# Nanobody design against a Mg chelatase-related C-terminal domain

The target was a Mg chelatase-related protein C-terminal domain-containing protein from unclassified Cyanobacteriota, possibly just one domain of it.

Target sequence: MIEFPLPTAAARQTLWQQAIPADLNLDRQVRWARLAKLPLSGGEIMALAQTAIALAQQSDPPLLTLAHLKQSLALHQPGLAWPSQRKPPPHP

Starting nanobody (VHH): QVQLQESGGGLVQAGDSLRLSCTTSGSISSFKVMGWFRQAPGEEREFGASIASTGRTNYADSVKGRFTISRDNAKNTVYLQMNSLKAEDTAVYYCAAAKENASYWAEDYDYWGQGTQVTVSS

Predicted starting complex, target first:
Amino acid sequence: MIEFPLPTAAARQTLWQQAIPADLNLDRQVRWARLAKLPLSGGEIMALAQTAIALAQQSDPPLLTLAHLKQSLALHQPGLAWPSQRKPPPHP
Amino acid sequence: QVQLQESGGGLVQAGDSLRLSCTTSGSISSFKVMGWFRQAPGEEREFGASIASTGRTNYADSVKGRFTISRDNAKNTVYLQMNSLKAEDTAVYYCAAAKENASYWAEDYDYWGQGTQVTVSS
């Protein structure tokens, strides 16, 4: 049971941006706004980010990918699904 | 209150070079990332290039090898050197700045300039 409210999506986006070093290369599929949709506490965001950074640093040169973030999510929050990428367009 | 002002846009011919400047009203060192985005008529604003305070740069594939982003902290200015310009480079170019990490997406950036028009005739 969470005793405090989760950070807002805007606050979570800032926390993700703060957690990932600016000099770590990011794959184009990494979007802070999408990560912000994950309903996580600040502490959970920091833990996920650290694991994802460690995975990214196994590459030469280091590159943070969506796969690293998904792997970190699966390790830290195994019941939480990754946010949907898109919906199919509706047809009449 | 942060203000960004672009300059250096204009009308050029395909194959020409152009250098854009973006001057900040405050210290440029307060931003972790600065970048350039562009928007053609009827399109969404798209990433062009970024430079981190560490000096690391990133480029969109469409401009890689032709455009160079750089910064001069003493002048509080970021530059975009655009070489081998093509008709598809025609757009309004926007300077952007972020206090935190930012990359390829406009929603990553906190501050925006008013834009400068670049038009490339074939």

The site combined helical target residues (Q13, T14, Q17, Q18, W32, A33) with a loop running from I20 to R31. The binder met it mainly through CDR3, with CDR2 against target D23 and N25. Residues are numbered sequentially along each chain, not by an antibody scheme.

Every structure and binding outcome here was computed, and nothing was measured. Each variant was built on, and compared with, the best design so far, called the reference.

## CDR3 against the helix and loop

Binder E100, which lay against target Q17 and Q18 and hydrogen-bonded to Q18, was changed to tyrosine. The E100Y mutation boosted predicted affinity and entered the reference. Y100 kept those contacts and reached target T14, while binder N101 gained a backbone-to-backbone hydrogen bond with Q17. The ring probably covered more of this uncharged helix face.

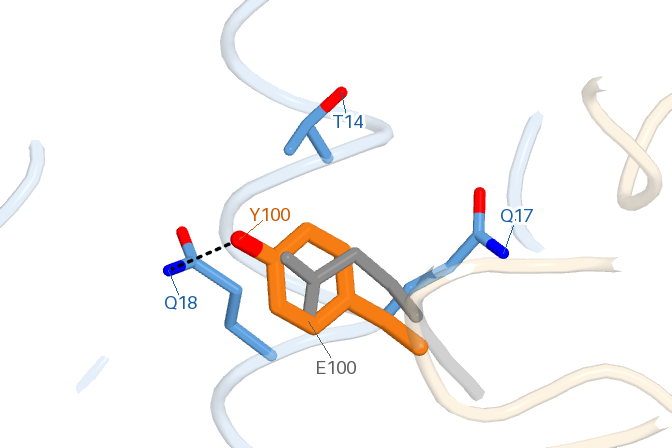
E100Y beside target T14, Q17 and Q18, with the old side chain gray, the new one orange and target residues blue. Throughout, dashed lines are the polar contacts of just the one model drawn; a bond that most other predictions lack is treated as absent in the text.

S103L replaced a binder serine that only grazed target L26. It left the nanobody a weaker predicted binder. L103 did pack against L26, but binder D61 lost a salt bridge to target R28, and binder E107 a backbone hydrogen bond to Q13. Those losses may have outweighed the hydrophobic gain.

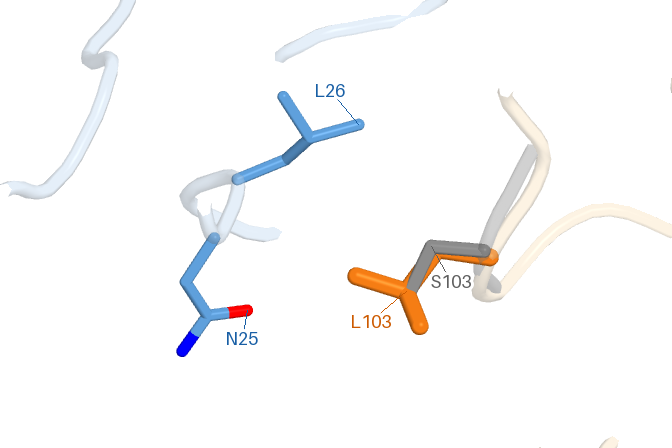
S103L beside target N25 and L26.

N101F replaced a binder asparagine that nestled against target Q17, I20 and A22 and hydrogen-bonded to the backbone of I20 and P21. The mutation was predicted to render the binder far less potent. No reliable binding pose emerged. A rigid ring without polar groups probably suited this backbone-lined pocket poorly.

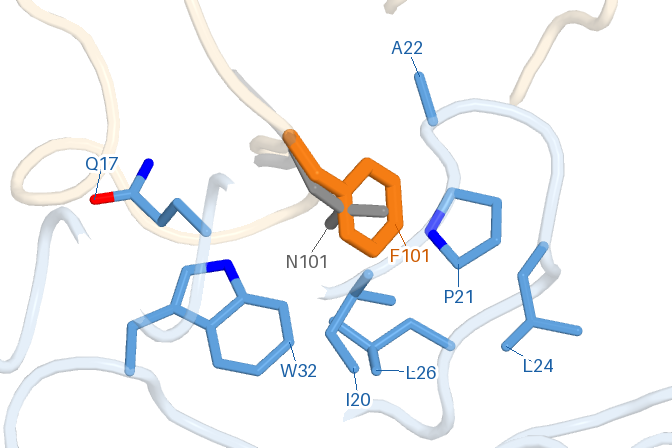
N101F among target Q17, I20, P21, A22 and W32.

The next variant combined K32R, S103H and W105F. Binder K32 had rested on target A22 and S103 had brushed L26, while W105 lay on R31 and hydrogen-bonded to the backbone of R28 and V30. Together the mutations severely compromised predicted affinity. The complex could not be modelled with confidence, and no single change could be blamed.

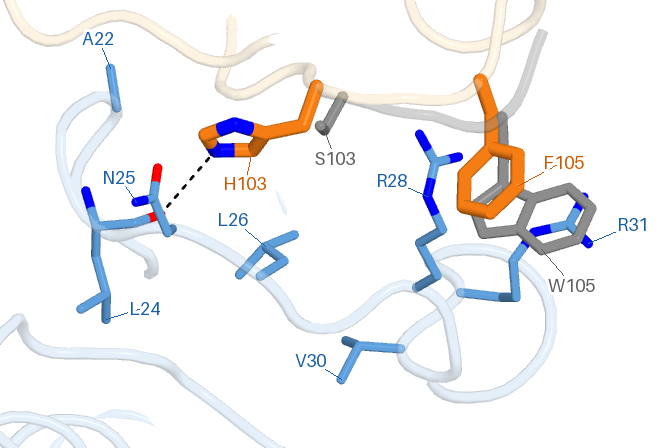
W105F and S103H near target L26, R28, V30 and R31.

N101Q lengthened the binder amide that sat among target Q17, I20, P21 and A22. It left the nanobody a stronger predicted binder and was carried forward. Q101 kept the backbone bonds to Q17, added packing against target L26 and W32, and hydrogen-bonded to the backbone of P21 and L24. The extra methylene likely filled the pocket better while retaining a polar tip.

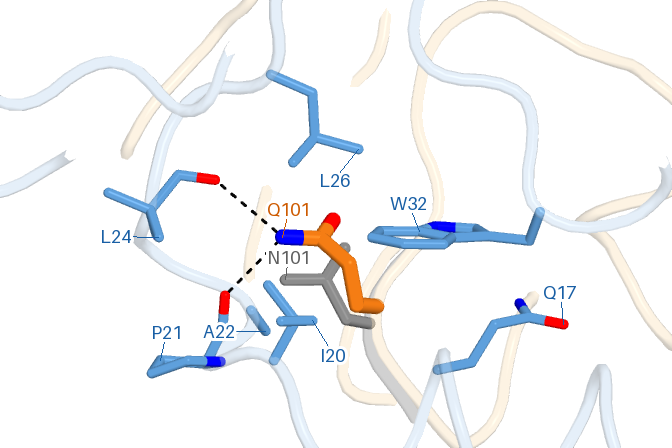
N101Q among target Q17, P21, L24, L26 and W32.

Q101Y, W105Y and E107D were then made together. Binder Q101 had filled that pocket, W105 had bonded to the target backbone at R28 and V30, and E107 had formed a salt bridge with R31. The combination was expected to make the binder much less potent. It gave no dependable pose. The ring at 101 was a plausible cause, given N101F, but this variant did not isolate it.

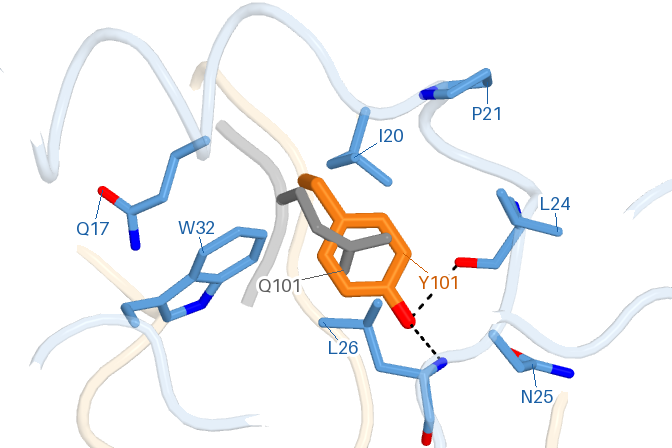
Q101Y among target Q17, I20, P21, L26 and W32.

## Around target R28 and R31

E107D alone shortened the binder glutamate that paired with target R31, packed against R31 and A33, and bonded to Q13 through its backbone. The mutation largely spared predicted affinity, and the reference stayed unchanged. D107 gave up the packing but kept the salt bridge and Q13 bond, and binder D108 gained a hydrogen bond to the backbone of target W32. Side-chain length seemed to matter little here.

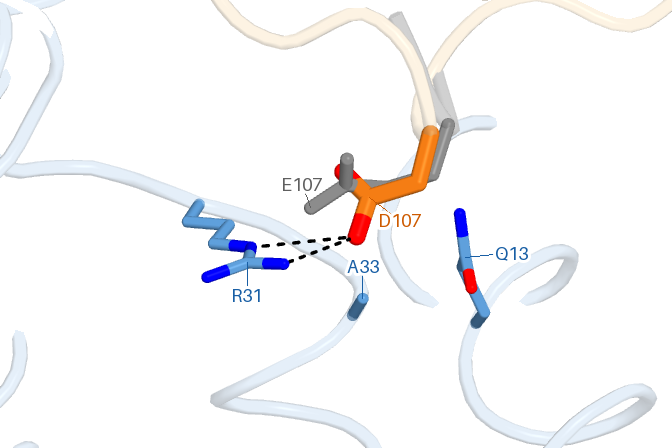
E107D beside target Q13, R31 and A33.

Y104W enlarged the binder ring lying against target R28. It left the nanobody about as good a predicted binder and was not kept. W104 still covered R28 and added a hydrogen bond to the backbone of L26. Either ring apparently served as a flat surface for the arginine.

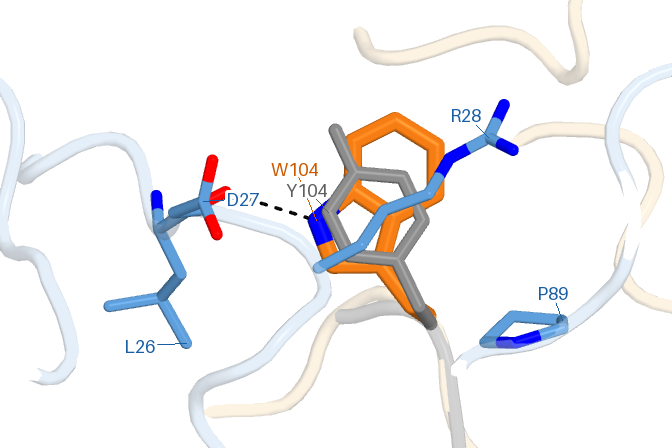
Y104W beside target L26, D27 and R28.

A52M, R56Y and E107Q came as a set. Binder A52 had grazed target A22, R56 had contacted D23 and N25, and E107 had paired with R31. The set was predicted to render the binder far less potent. M52 made only glancing contacts, Y56 held N25 but lost D23, and neutral Q107 lost the salt bridge. Removing charges that complemented the target was a likely cost, though the mutations were not separated.

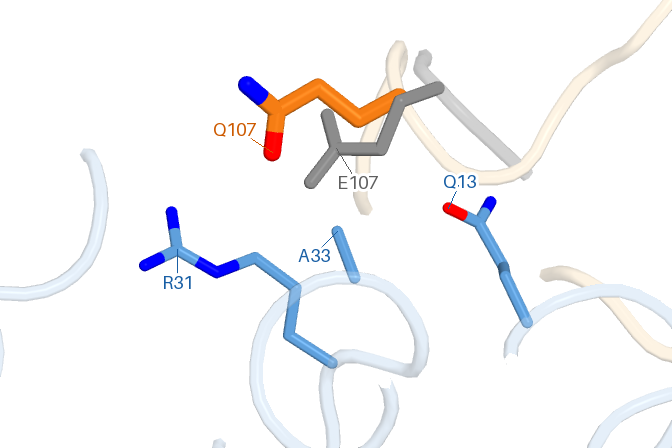
E107Q beside target Q13, R31 and A33.

## The contact with target Q17 and W32

D108Y replaced a binder aspartate that packed against target W32 and hydrogen-bonded to Q17 through its backbone. The mutation sharply compromised predicted affinity. No trustworthy pose was found, perhaps because the ring crowded W32 or because an acid was preferred near target R31.

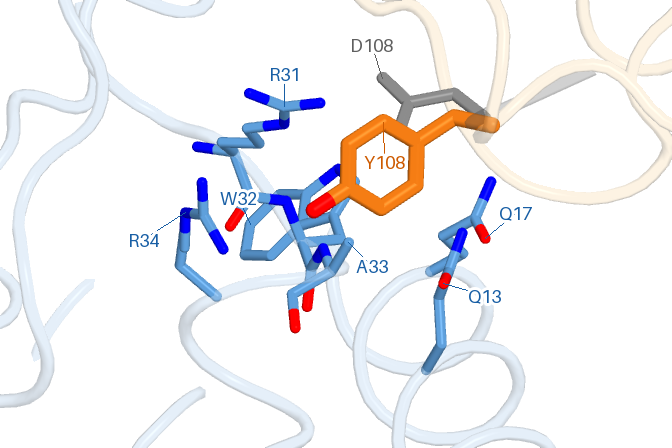
D108Y laid onto the reference pose, near target Q17, R31 and W32.

Another variant joined V33D, N58Y and D108P. Binder V33 and N58 had lightly touched target A22 and N25 respectively, while D108 contacted Q17 and W32. These changes left the nanobody a far weaker predicted binder, without a convincing pose. Proline lacks a backbone NH and could have disrupted the Q17 bond, but the other mutations may also have contributed.

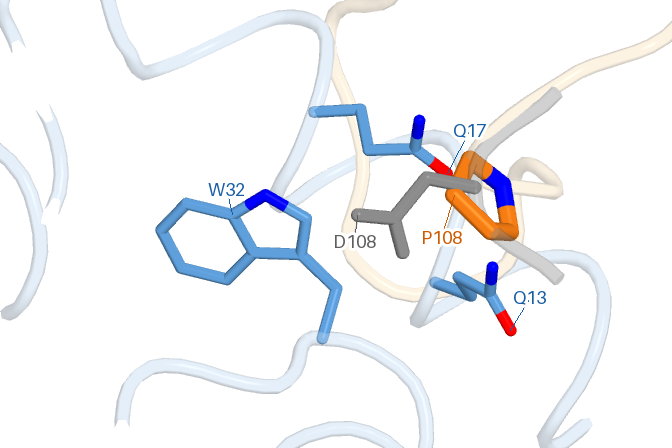
D108P laid onto the reference pose, near target Q13, Q17 and W32.

A52G, Y104F and D108E altered the binder residues that skimmed target A22, covered R28, and contacted Q17 and W32, respectively. They were predicted to make the binder more potent, and all three joined the reference. G52 had no persistent contact, and F104 stayed on R28. E108 added packing on Q17 and a hydrogen bond to the W32 backbone. The longer acid may have helped, although its share of the gain was unknown.

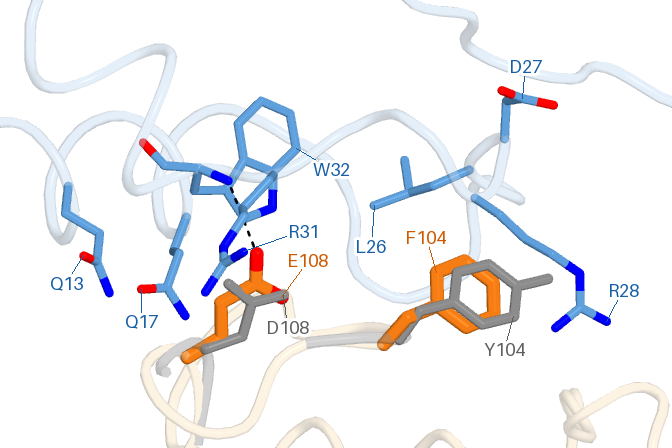
D108E and Y104F near target Q17, R28 and W32.

## The target loop and its binder partners

T54P replaced a CDR2 threonine that packed against target D23. The mutation compromised predicted affinity. P54 hardly reached D23, and proline may also have constrained the binder loop unfavorably.

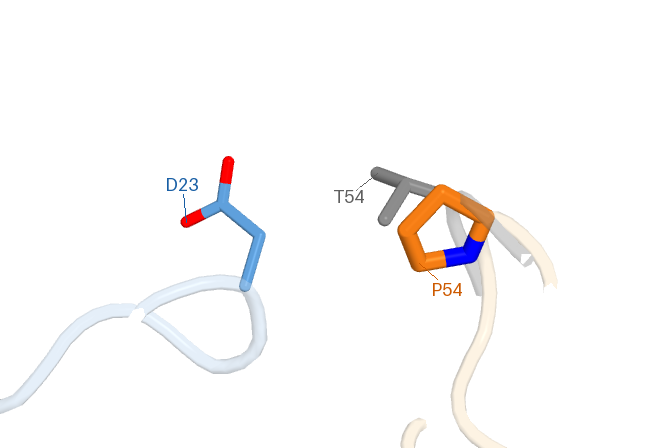
T54P beside target D23.

V33L, Y59V and W105F were tried together. Binder V33 had brushed target A22, the Y59 backbone had bonded to R28, and W105 had lain on R31 while bonding to the V30 backbone. The result was a weaker predicted binder. L33 remained peripheral, V59 lost the R28 bond, and F105, lacking the indole NH, kept only the R31 packing. Either missing hydrogen bond could have contributed.

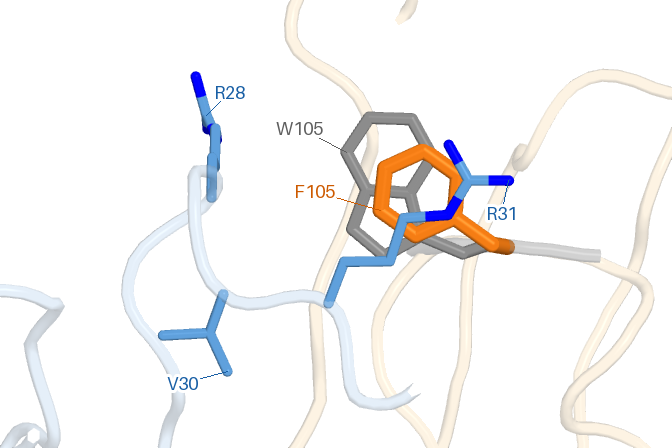
W105F beside target R28, V30 and R31.

Q101Y was also made alone, replacing the binder glutamine that bonded to the backbone of target P21 and A22 and packed against Q17 and W32. It was predicted to render the binder far less potent. Y101 still occupied the pocket, bonding to the L24 backbone, but lost those contacts. Binder K32, T54 and E108 also lost packing on target A22, D23 and Q17, respectively, suggesting that the ring pushed the surfaces apart.

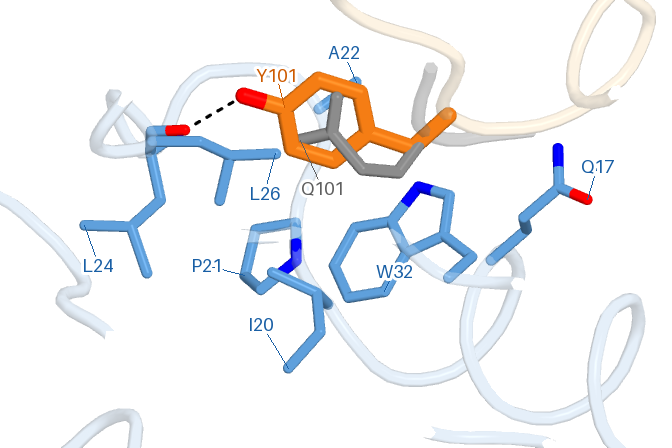
Q101Y among target Q17, P21, A22, L24 and W32.

G52T, A98S and S103L were combined in one variant. Binder G52 and A98 had made no lasting target contact, while S103 by then packed against target L26. The mutations boosted predicted affinity and were all kept. T52 packed on target A22, and both T52 and binder T54 hydrogen-bonded to D23. S98 only skimmed Q17, L103 lay on L26, and binder Q101 traded its P21 and A22 backbone bonds for a bond to W32. The hydroxyls around D23 offered a plausible explanation, but no mutation was isolated. S103L had fared worse alone on an earlier reference, so its own value remained uncertain.

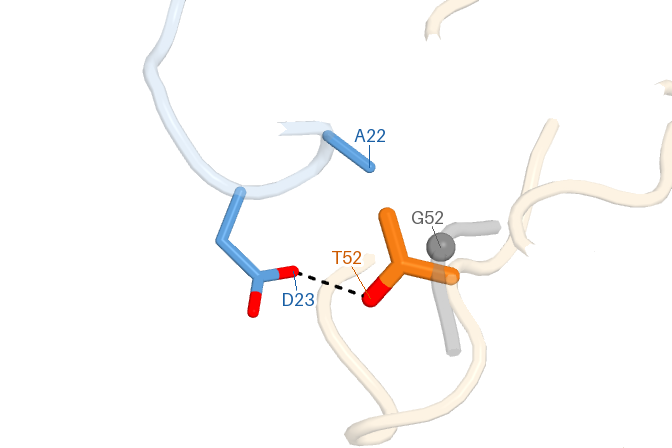
G52T beside target A22 and D23.

## What the target wants

That last variant was the best overall, with a confidently modelled interface and far better predicted binding than the start. Its net changes were A52T, A98S, E100Y, N101Q, S103L, Y104F and D108E.

Final sequence: QVQLQESGGGLVQAGDSLRLSCTTSGSISSFKVMGWFRQAPGEEREFGASITSTGRTNYADSVKGRFTISRDNAKNTVYLQMNSLKAEDTAVYYCAASKYQALFWAEEYDYWGQGTQVTVSS

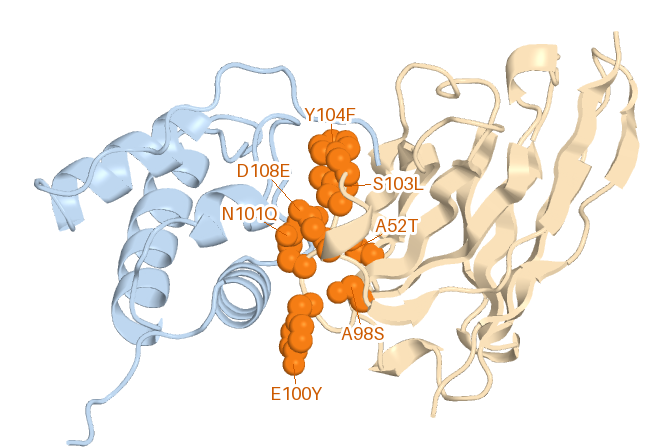
The final complex, with the target pale blue, the binder pale orange and side chains differing from the start as orange spheres.

The predictions favored a CDR3 with tyrosine at 100 across target T14, Q17 and Q18, and a flexible amide at 101, preferably glutamine, in the neighboring pocket. These were the two gains traced to single mutations. Binder 104 accepted different aromatic rings against target R28, while the best designs kept tryptophan at 105 to cover R31 and bond to the loop backbone. They also kept acids at 107, where either length paired with R31, and at 108, beside Q17 and W32. In CDR2, the favored arrangement surrounded target D23 with threonines at 52 and 54 and arginine at 56.

The clearest things to avoid, by these predictions, were aromatic rings at binder 101, tyrosine at 108 and proline at 54. Replacing W105, or removing the charges at 56 and 107, also looked unfavorable, though only in combination with other mutations.